User: An arginine juts from a helix of my target, an ArsR/SmtB family transcription factor from Actinomycetota. How does my 75-residue minibinder meet it?

Target: MSIVKTQIGNRLLDGVSEPPMDNDEAAELAELFQALGDPTRLRILSVLDTACIPVGAIAEATGLRQPAVSHHLRVLRDRGLVRPERRGAYIYYCASTEALRPAIDAARVLLGDRGPR

Starting binder: MKNLLFETEEEYEEFVELMRRVKEELGITDKEEFKFQVMDHLDYYSPDKINEENEDEFDREAEELGEELYKKIIQ

Predicted starting complex, target first:
């Protein structure tokens, strides 16, 4: 086994061109991922398309009772992932940012389709 | 007012009026449906009053308020 074939030792540091992520930033991202790291909350977010959805409709679509939906929405709201909006007598929930769908789509690529660019 | 939900009697009375209107607009007669609407609107109006330390107490007080307002508004 030759050094050229393995490229160990002579190229080890070439791949490290940037400092690691800041500790505080890493902690904030970890908390965000913890909010996303729940199957029920991901299903709720998938129901929240580009439109705002009333709590009762979220409950119906997910098969959860409304108190459980409210708990999950509270977690998502506290992390800035959803925002409530009152429309008449109903409370609607909306995704807080246009970046949420692309972020979840990117995670889907990691799961099943890592090929195309 | 004695609890996590309202700081003043005026806040309480405004919330009661809101829920009376919600009941009328949605035609609610079911107790559990009404109590869910009470919870939803409390979450909407009081997000700063809920945290990880008091969530259970908040839910308990909201449950009690839902029972109280059901009797006051629907019965």
């Amino acid at each position: 086994m030759s050094i050229v074939k393995t490229q160990i030792g002579n190229r080890l540091l070439d791949g490290v061109s940037e400092p690691p992520m800041d500790n505080d930033e890493a902690a904030e991202l970890a908390e965000l991922f913890q909010a996303l790291g729940d199957p029920t909350r991901l299903r709720i977010l998938s129901v929240l398309d580009t439109a705002c959805i009333p709590v009762g409709a979220i409950a119906e679509a997910t098969g959860l009772r409304q108190p459980a939906v409210s708990h999950h929405l509270r977690v998502l709201r506290d992390r800035g992932l959803v925002r409530p909006e009152r429309r008449g007598a109903y409370i609607y929930y909306c995704a807080s940012t246009e970046a949420l769908r692309p972020a979840i789509d990117a995670a889907r690529v990691l799961l099943g389709d890592r090929g195309p660019r | 007012m004695k609890n996590l939900l309202f700081e003043t009697e005026e806040e309480y009375e405004e919330f009661v009026e809101l829920m009376r209107r919600v009941k009328e607009e949605l035609g609610i007669t079911d107790k559990e449906e009404f109590k869910f609407q009470v919870m939803d609107h409390l979450d909407y109006y009081s997000p700063d009053k809920i945290n990880e330390e008091n969530e259970d107490e908040f839910d308990r007080e909201a449950e009690e308020l839902g029972e109280e307002l059901y009797k006051k508004i629907i019965q």

Advisor: That is target R74, which forms salt bridges with binder D43, E55 and D59. The binder's second helix stretches from target Q66 and P67 to the strand residues P84 to R86 and I91, while its first helix covers target A89 and Y90. All structures and binding effects here are computed, not measured.

User: Binder Y45, in helix 2, hydrogen-bonds to target R86. Is the effect of Y45A on affinity enhancing, neutral or detrimental?

Advisor: Neutral, by prediction. Alanine makes no lasting contact, suggesting that the hydrogen bond is dispensable. The starting design stays.

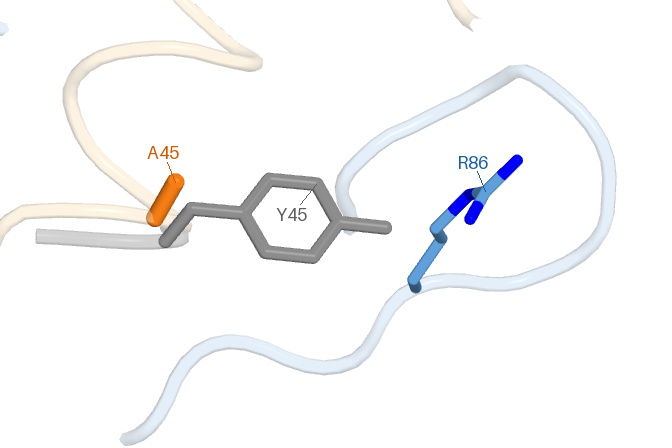
Y45A beside target R86, with the old side chain gray, the new one orange and target residues blue. Each close-up shows one of several predicted models, with close polar atoms joined by dashes; the text goes by what most predictions agree on, which may be fewer bonds.

User: Binder F36, in helix 2, rests against target Q66 and P67. With F36I, would binding suffer?

Advisor: No, it is predicted to hold steady. Isoleucine keeps Q66 but loses P67, while binder Q37 picks up target Y90, perhaps compensating. The change is not kept.

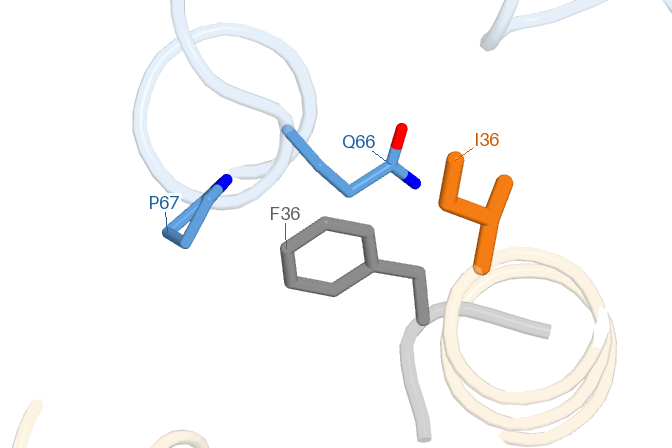
F36I with target Q66 and P67.

User: Returning to binder Y45 and its hydrogen bond to target R86, how would you describe the impact of Y45F?

Advisor: Negligible, the predictions suggest. Without its hydroxyl, the ring simply lies against R86, which again implies that the bond adds little. Y45 stays.

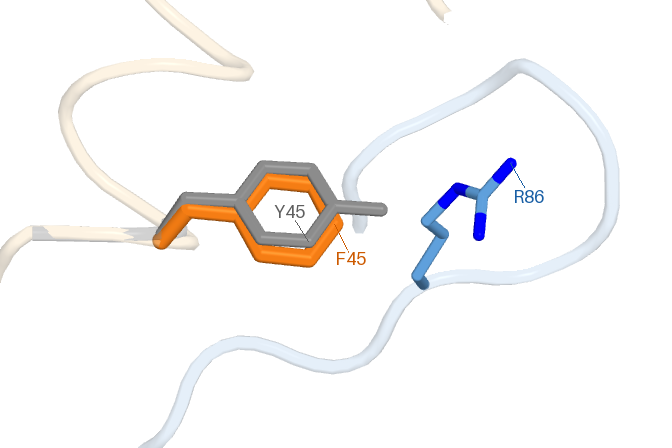
Y45F with target R86.

User: Binder P47, in helix 2, only grazes target R77. Does P47M improve on the best design so far?

Advisor: Yes, predicted binding improves. Methionine settles against target R77 and P84, and binder D43 trades a backbone hydrogen bond to R77 for a salt bridge. The longer nonpolar side chain probably covers surface that proline cannot reach. P47M is carried forward.

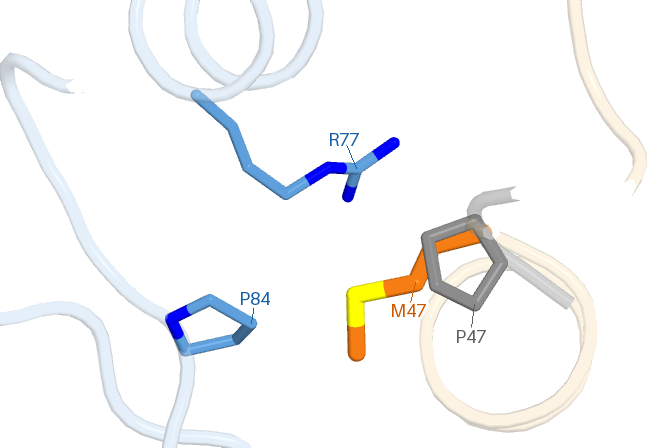
P47M with target R77 and P84.

User: Binder E55, in helix 3, hydrogen-bonds to target H71 and pairs with R74. State how E55R alters the interaction.

Advisor: The modelled interaction is diminished. The bond to H71 disappears, and a positive charge now sits beside R74, so repulsion likely replaces attraction. E55 stays.

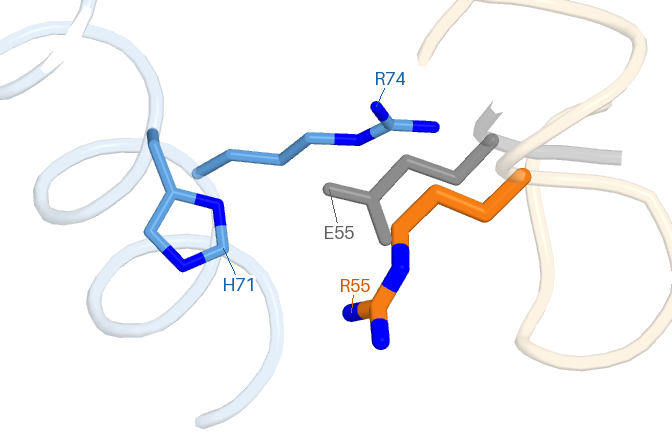
E55R with target H71 and R74.

User: Binder E25, in helix 1, touches target A89; D43, in helix 2, pairs with target R74 and R77; and E55 engages target H71 and R74. How would you classify E25K, D43V and E55L together?

Advisor: Detrimental to predicted affinity. The binder shifts: K25 still touches target A89, but V43 meets target V55, Q66, P67 and S70, and L55 meets target P67 and A68. Losing the acids may release the binder from the arginines, though no single change can be blamed. None is kept.

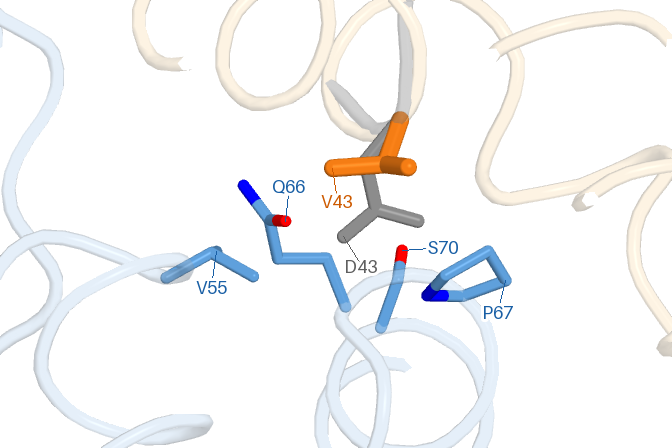
D43V with target V55, Q66, P67 and S70, the old binder laid onto the new pose.

User: Binder D59, in helix 3, forms a salt bridge with target R74. If D59G were made, would binding suffer?

Advisor: Yes, predicted binding suffers greatly. The binder can no longer be placed reliably, so its new contacts are unknown. Glycine removes the charge and tends to loosen helices, and either could matter. D59 stays.

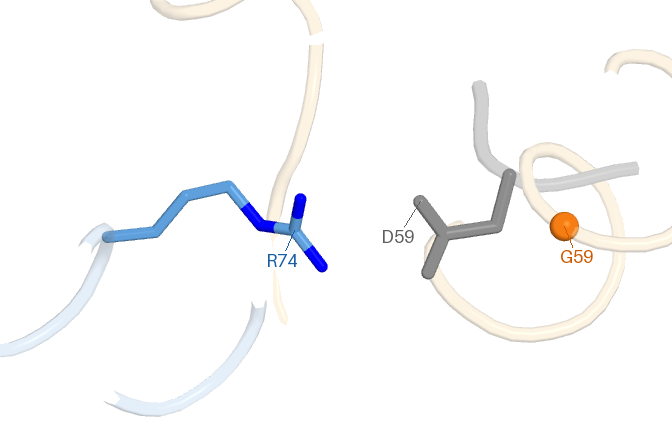
D59G with target R74.

User: Binder D40, in helix 2, lies against target V55 and I91 and hydrogen-bonds to Q66. What is the impact of D40K?

Advisor: Negative, according to the predictions. Lysine retains V55 but loses I91 and the bond to Q66. A long, positive side chain may fit this partly nonpolar spot poorly. D40 stays.

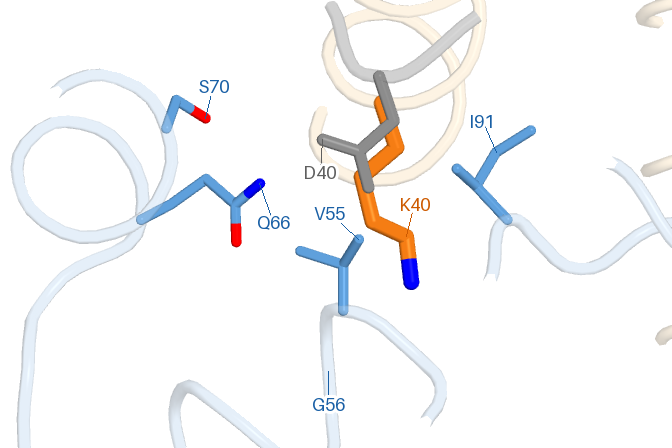
D40K with target V55, G56, Q66, S70 and I91.

User: Binder F36 still touches target Q66 and P67. Does the F36L version bind better than the best design so far?

Advisor: No, computed binding is on a par. Leucine reaches the same residues, so an aromatic ring seems unnecessary in this design. F36 stays.

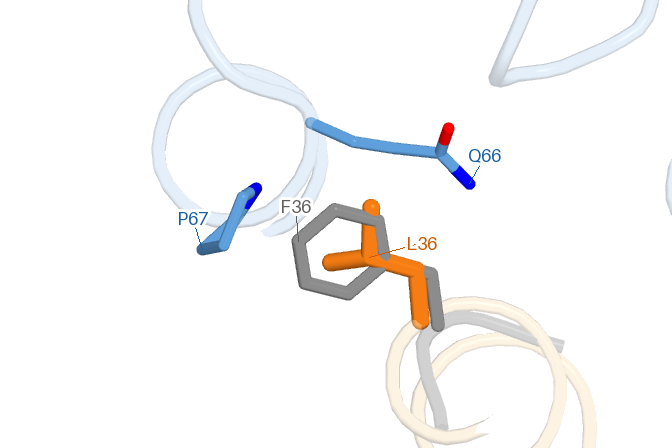
F36L with target Q66 and P67.

User: Binder L18, in helix 1, just brushes target R86. How does L18G alter the interaction?

Advisor: It leaves the predicted interaction essentially unaltered. Glycine has no stable contact, and the position probably lies too far out to contribute much. The change is not kept.

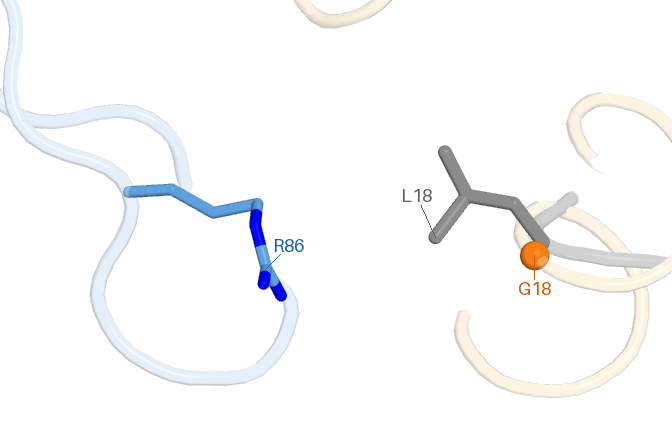
L18G with target R86.

User: Binder M39, in helix 2, has no consistent contact with the target. Is M39R enhancing, neutral or detrimental?

Advisor: Enhancing, as modelled. Arginine leans on target Q66, and binder F36 gains contact with target V55 and G56, plus a backbone hydrogen bond to Q66. Binder D43 loses its salt bridges, but the closer fit around Q66 apparently outweighs that. M39R is carried forward.

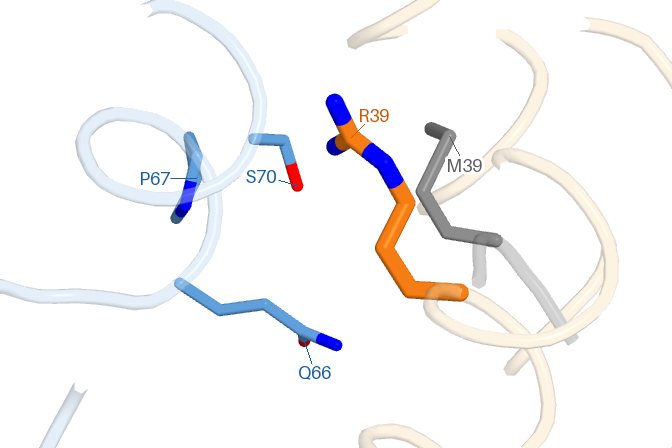
M39R with target Q66, P67 and S70.

User: Binder S46 in helix 2 and F58 in helix 3 lack stable target contacts, and loop residue N51 skims target R74. Would binding suffer with S46F, N51D and F58W together?

Advisor: No, it is predicted to improve. F46 and W58 still make no lasting contact, and D51 only skims R74, so the contacts do not explain the gain. An acid near arginine might help, but no change can be credited alone. All three are carried forward.

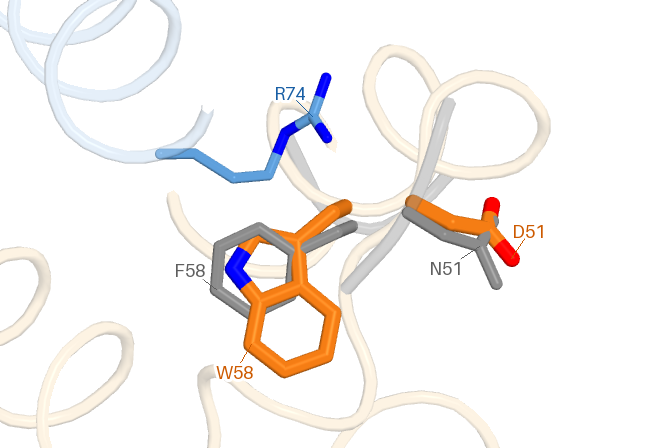
N51D and F58W with target R74.

User: Binder F36 now covers target V55, G56, A59 and Q66. How would you describe the impact of F36V?

Advisor: Strongly negative, by prediction. Valine keeps Q66 and the backbone hydrogen bond but loses the rest, probably because it is too short. Isoleucine and leucine were tolerated before M39R, when the ring had not yet engaged this patch. F36 stays.

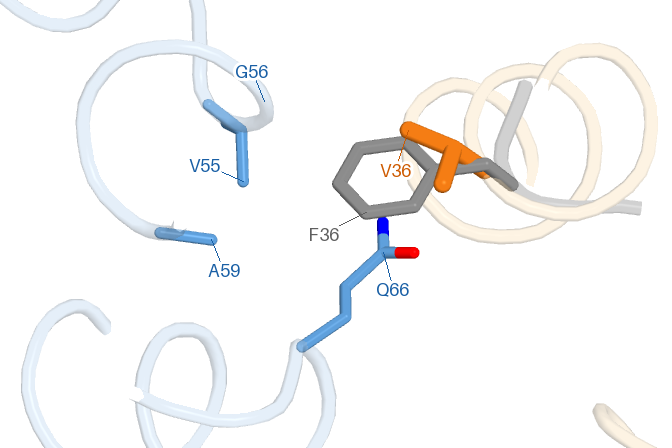
F36V with target V55, G56, A59 and Q66.

User: Binder L5, in a loop, makes no regular contact with the target. Does L5K improve on the best design so far?

Advisor: Yes, computed binding improves. Lysine makes no regular contact either. Elsewhere, binder H41 meets target R86, while binder Y45 loses its bond to that arginine. These shifts offer no clear explanation. L5K is carried forward.

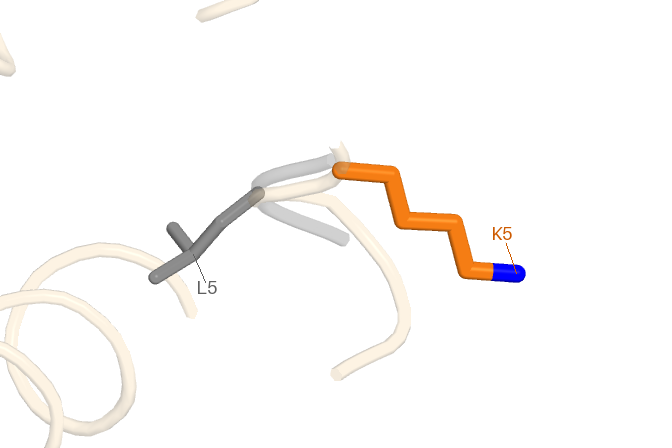
L5K, with no target residue close enough to be drawn.

User: Binder D48, in helix 2, lightly touches target R77. State how D48E alters the interaction.

Advisor: The predicted interaction is diminished. Glutamate has no stable target contact, and binder H41 loses target R86. The charge is unchanged, so length may matter, but the cause is unclear. D48 stays.

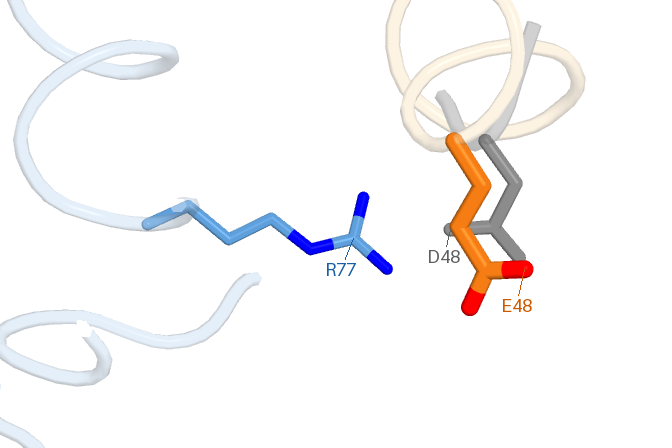
D48E with target R77.

User: Binder F36 sits against target V55, G56 and Q66, with a backbone hydrogen bond to Q66. Classify the effect of F36Y.

Advisor: Highly detrimental to modelled affinity. Tyrosine touches only Q66, and the backbone bond is gone. The snug, largely nonpolar patch may have no room for a hydroxyl. F36 stays.

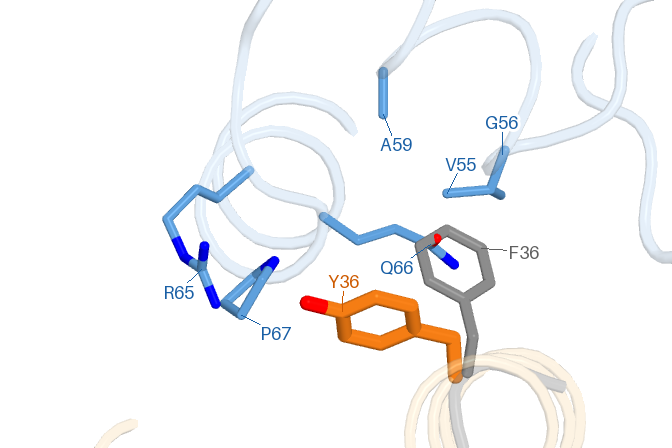
F36Y with target V55, G56, A59, R65, Q66 and P67.

User: Binder R39 touches target Q66; Y44, in helix 2, lies across target P84, E85, R86 and I91; and D51 grazes target R74. With R39Q, Y44F and D51Y, would binding suffer?

Advisor: Yes, severely, in the predictions. F44 keeps the same partners, Q39 merely brushes target R74, and Y51 has no lasting contact. Binder D43 and D59 regain salt bridges to R74, yet binder F36 loses target G56 and its backbone bond to Q66. Removing R39 may undo that fit, though the changes are not separated here. None is kept.

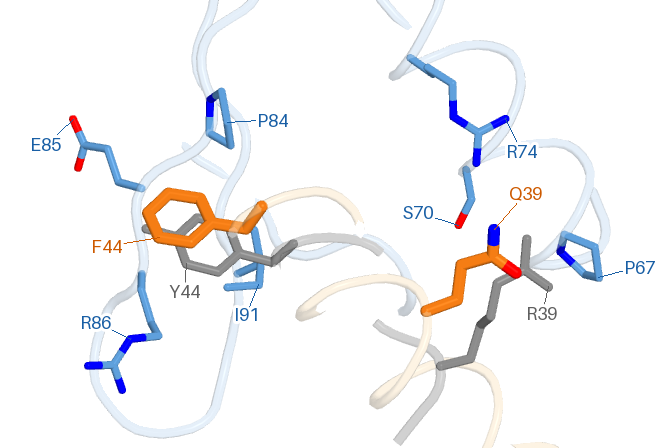
Y44F and R39Q with target P67, S70, R74, P84, E85, R86 and I91.

User: Binder D40 still contacts target V55 and I91 and hydrogen-bonds to Q66. What is the impact of D40P?

Advisor: Most likely negligible, as computed. Proline loses the hydrogen bond but keeps V55 and I91. Since lysine loses I91 and fares worse, a compact fit seems to matter more than the bond. D40 stays.

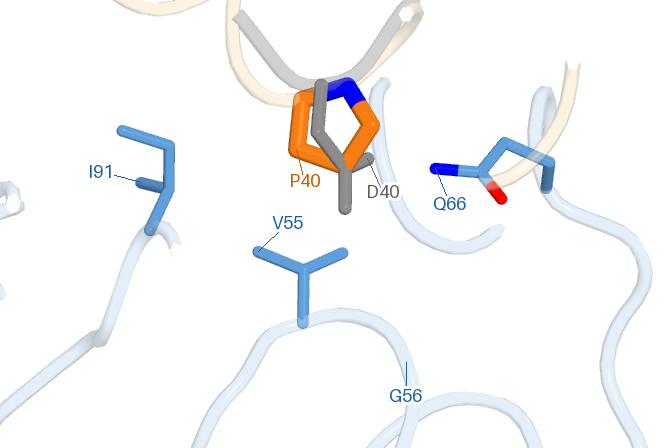
D40P with target V55, G56, Q66 and I91.

User: Which design is best overall?

Advisor: The one carrying L5K, M39R, S46F, P47M, N51D and F58W. It is predicted to bind far better than the start, and its interface is modelled with confidence.

Final binder: MKNLKFETEEEYEEFVELMRRVKEELGITDKEEFKFQVRDHLDYYFMDKIDEENEDEWDREAEELGEELYKKIIQ

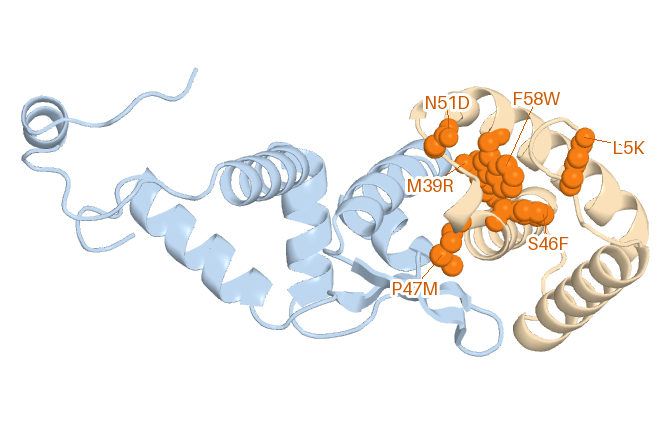
The final complex, with the target pale blue, the binder pale orange and side chains that differ from the start as orange spheres.

User: What does this target want from a binder?

Advisor: The predictions favor an interface carried by helix 2. Near target V55, G56 and Q66, they favor binder F36 supported by R39, with a compact residue at binder position 40. Along the target's strands, binder Y44 supplies a broad ring, and the long, nonpolar M47 reaches target R77 and P84. Binder V22, L26 and H41 meet target A89, though their importance is untested.

Around target R74, the predictions favor acids: binder E55, which also bonds to target H71, and D59, although its salt bridge is absent from the final design. Binder positions 18 and 45 appear tolerant.

They disfavor a positive charge at binder position 40 or 55, glycine at 59, glutamate at 48 and, once the ring at 36 is seated against the target, either shrinking it to valine or adding a hydroxyl.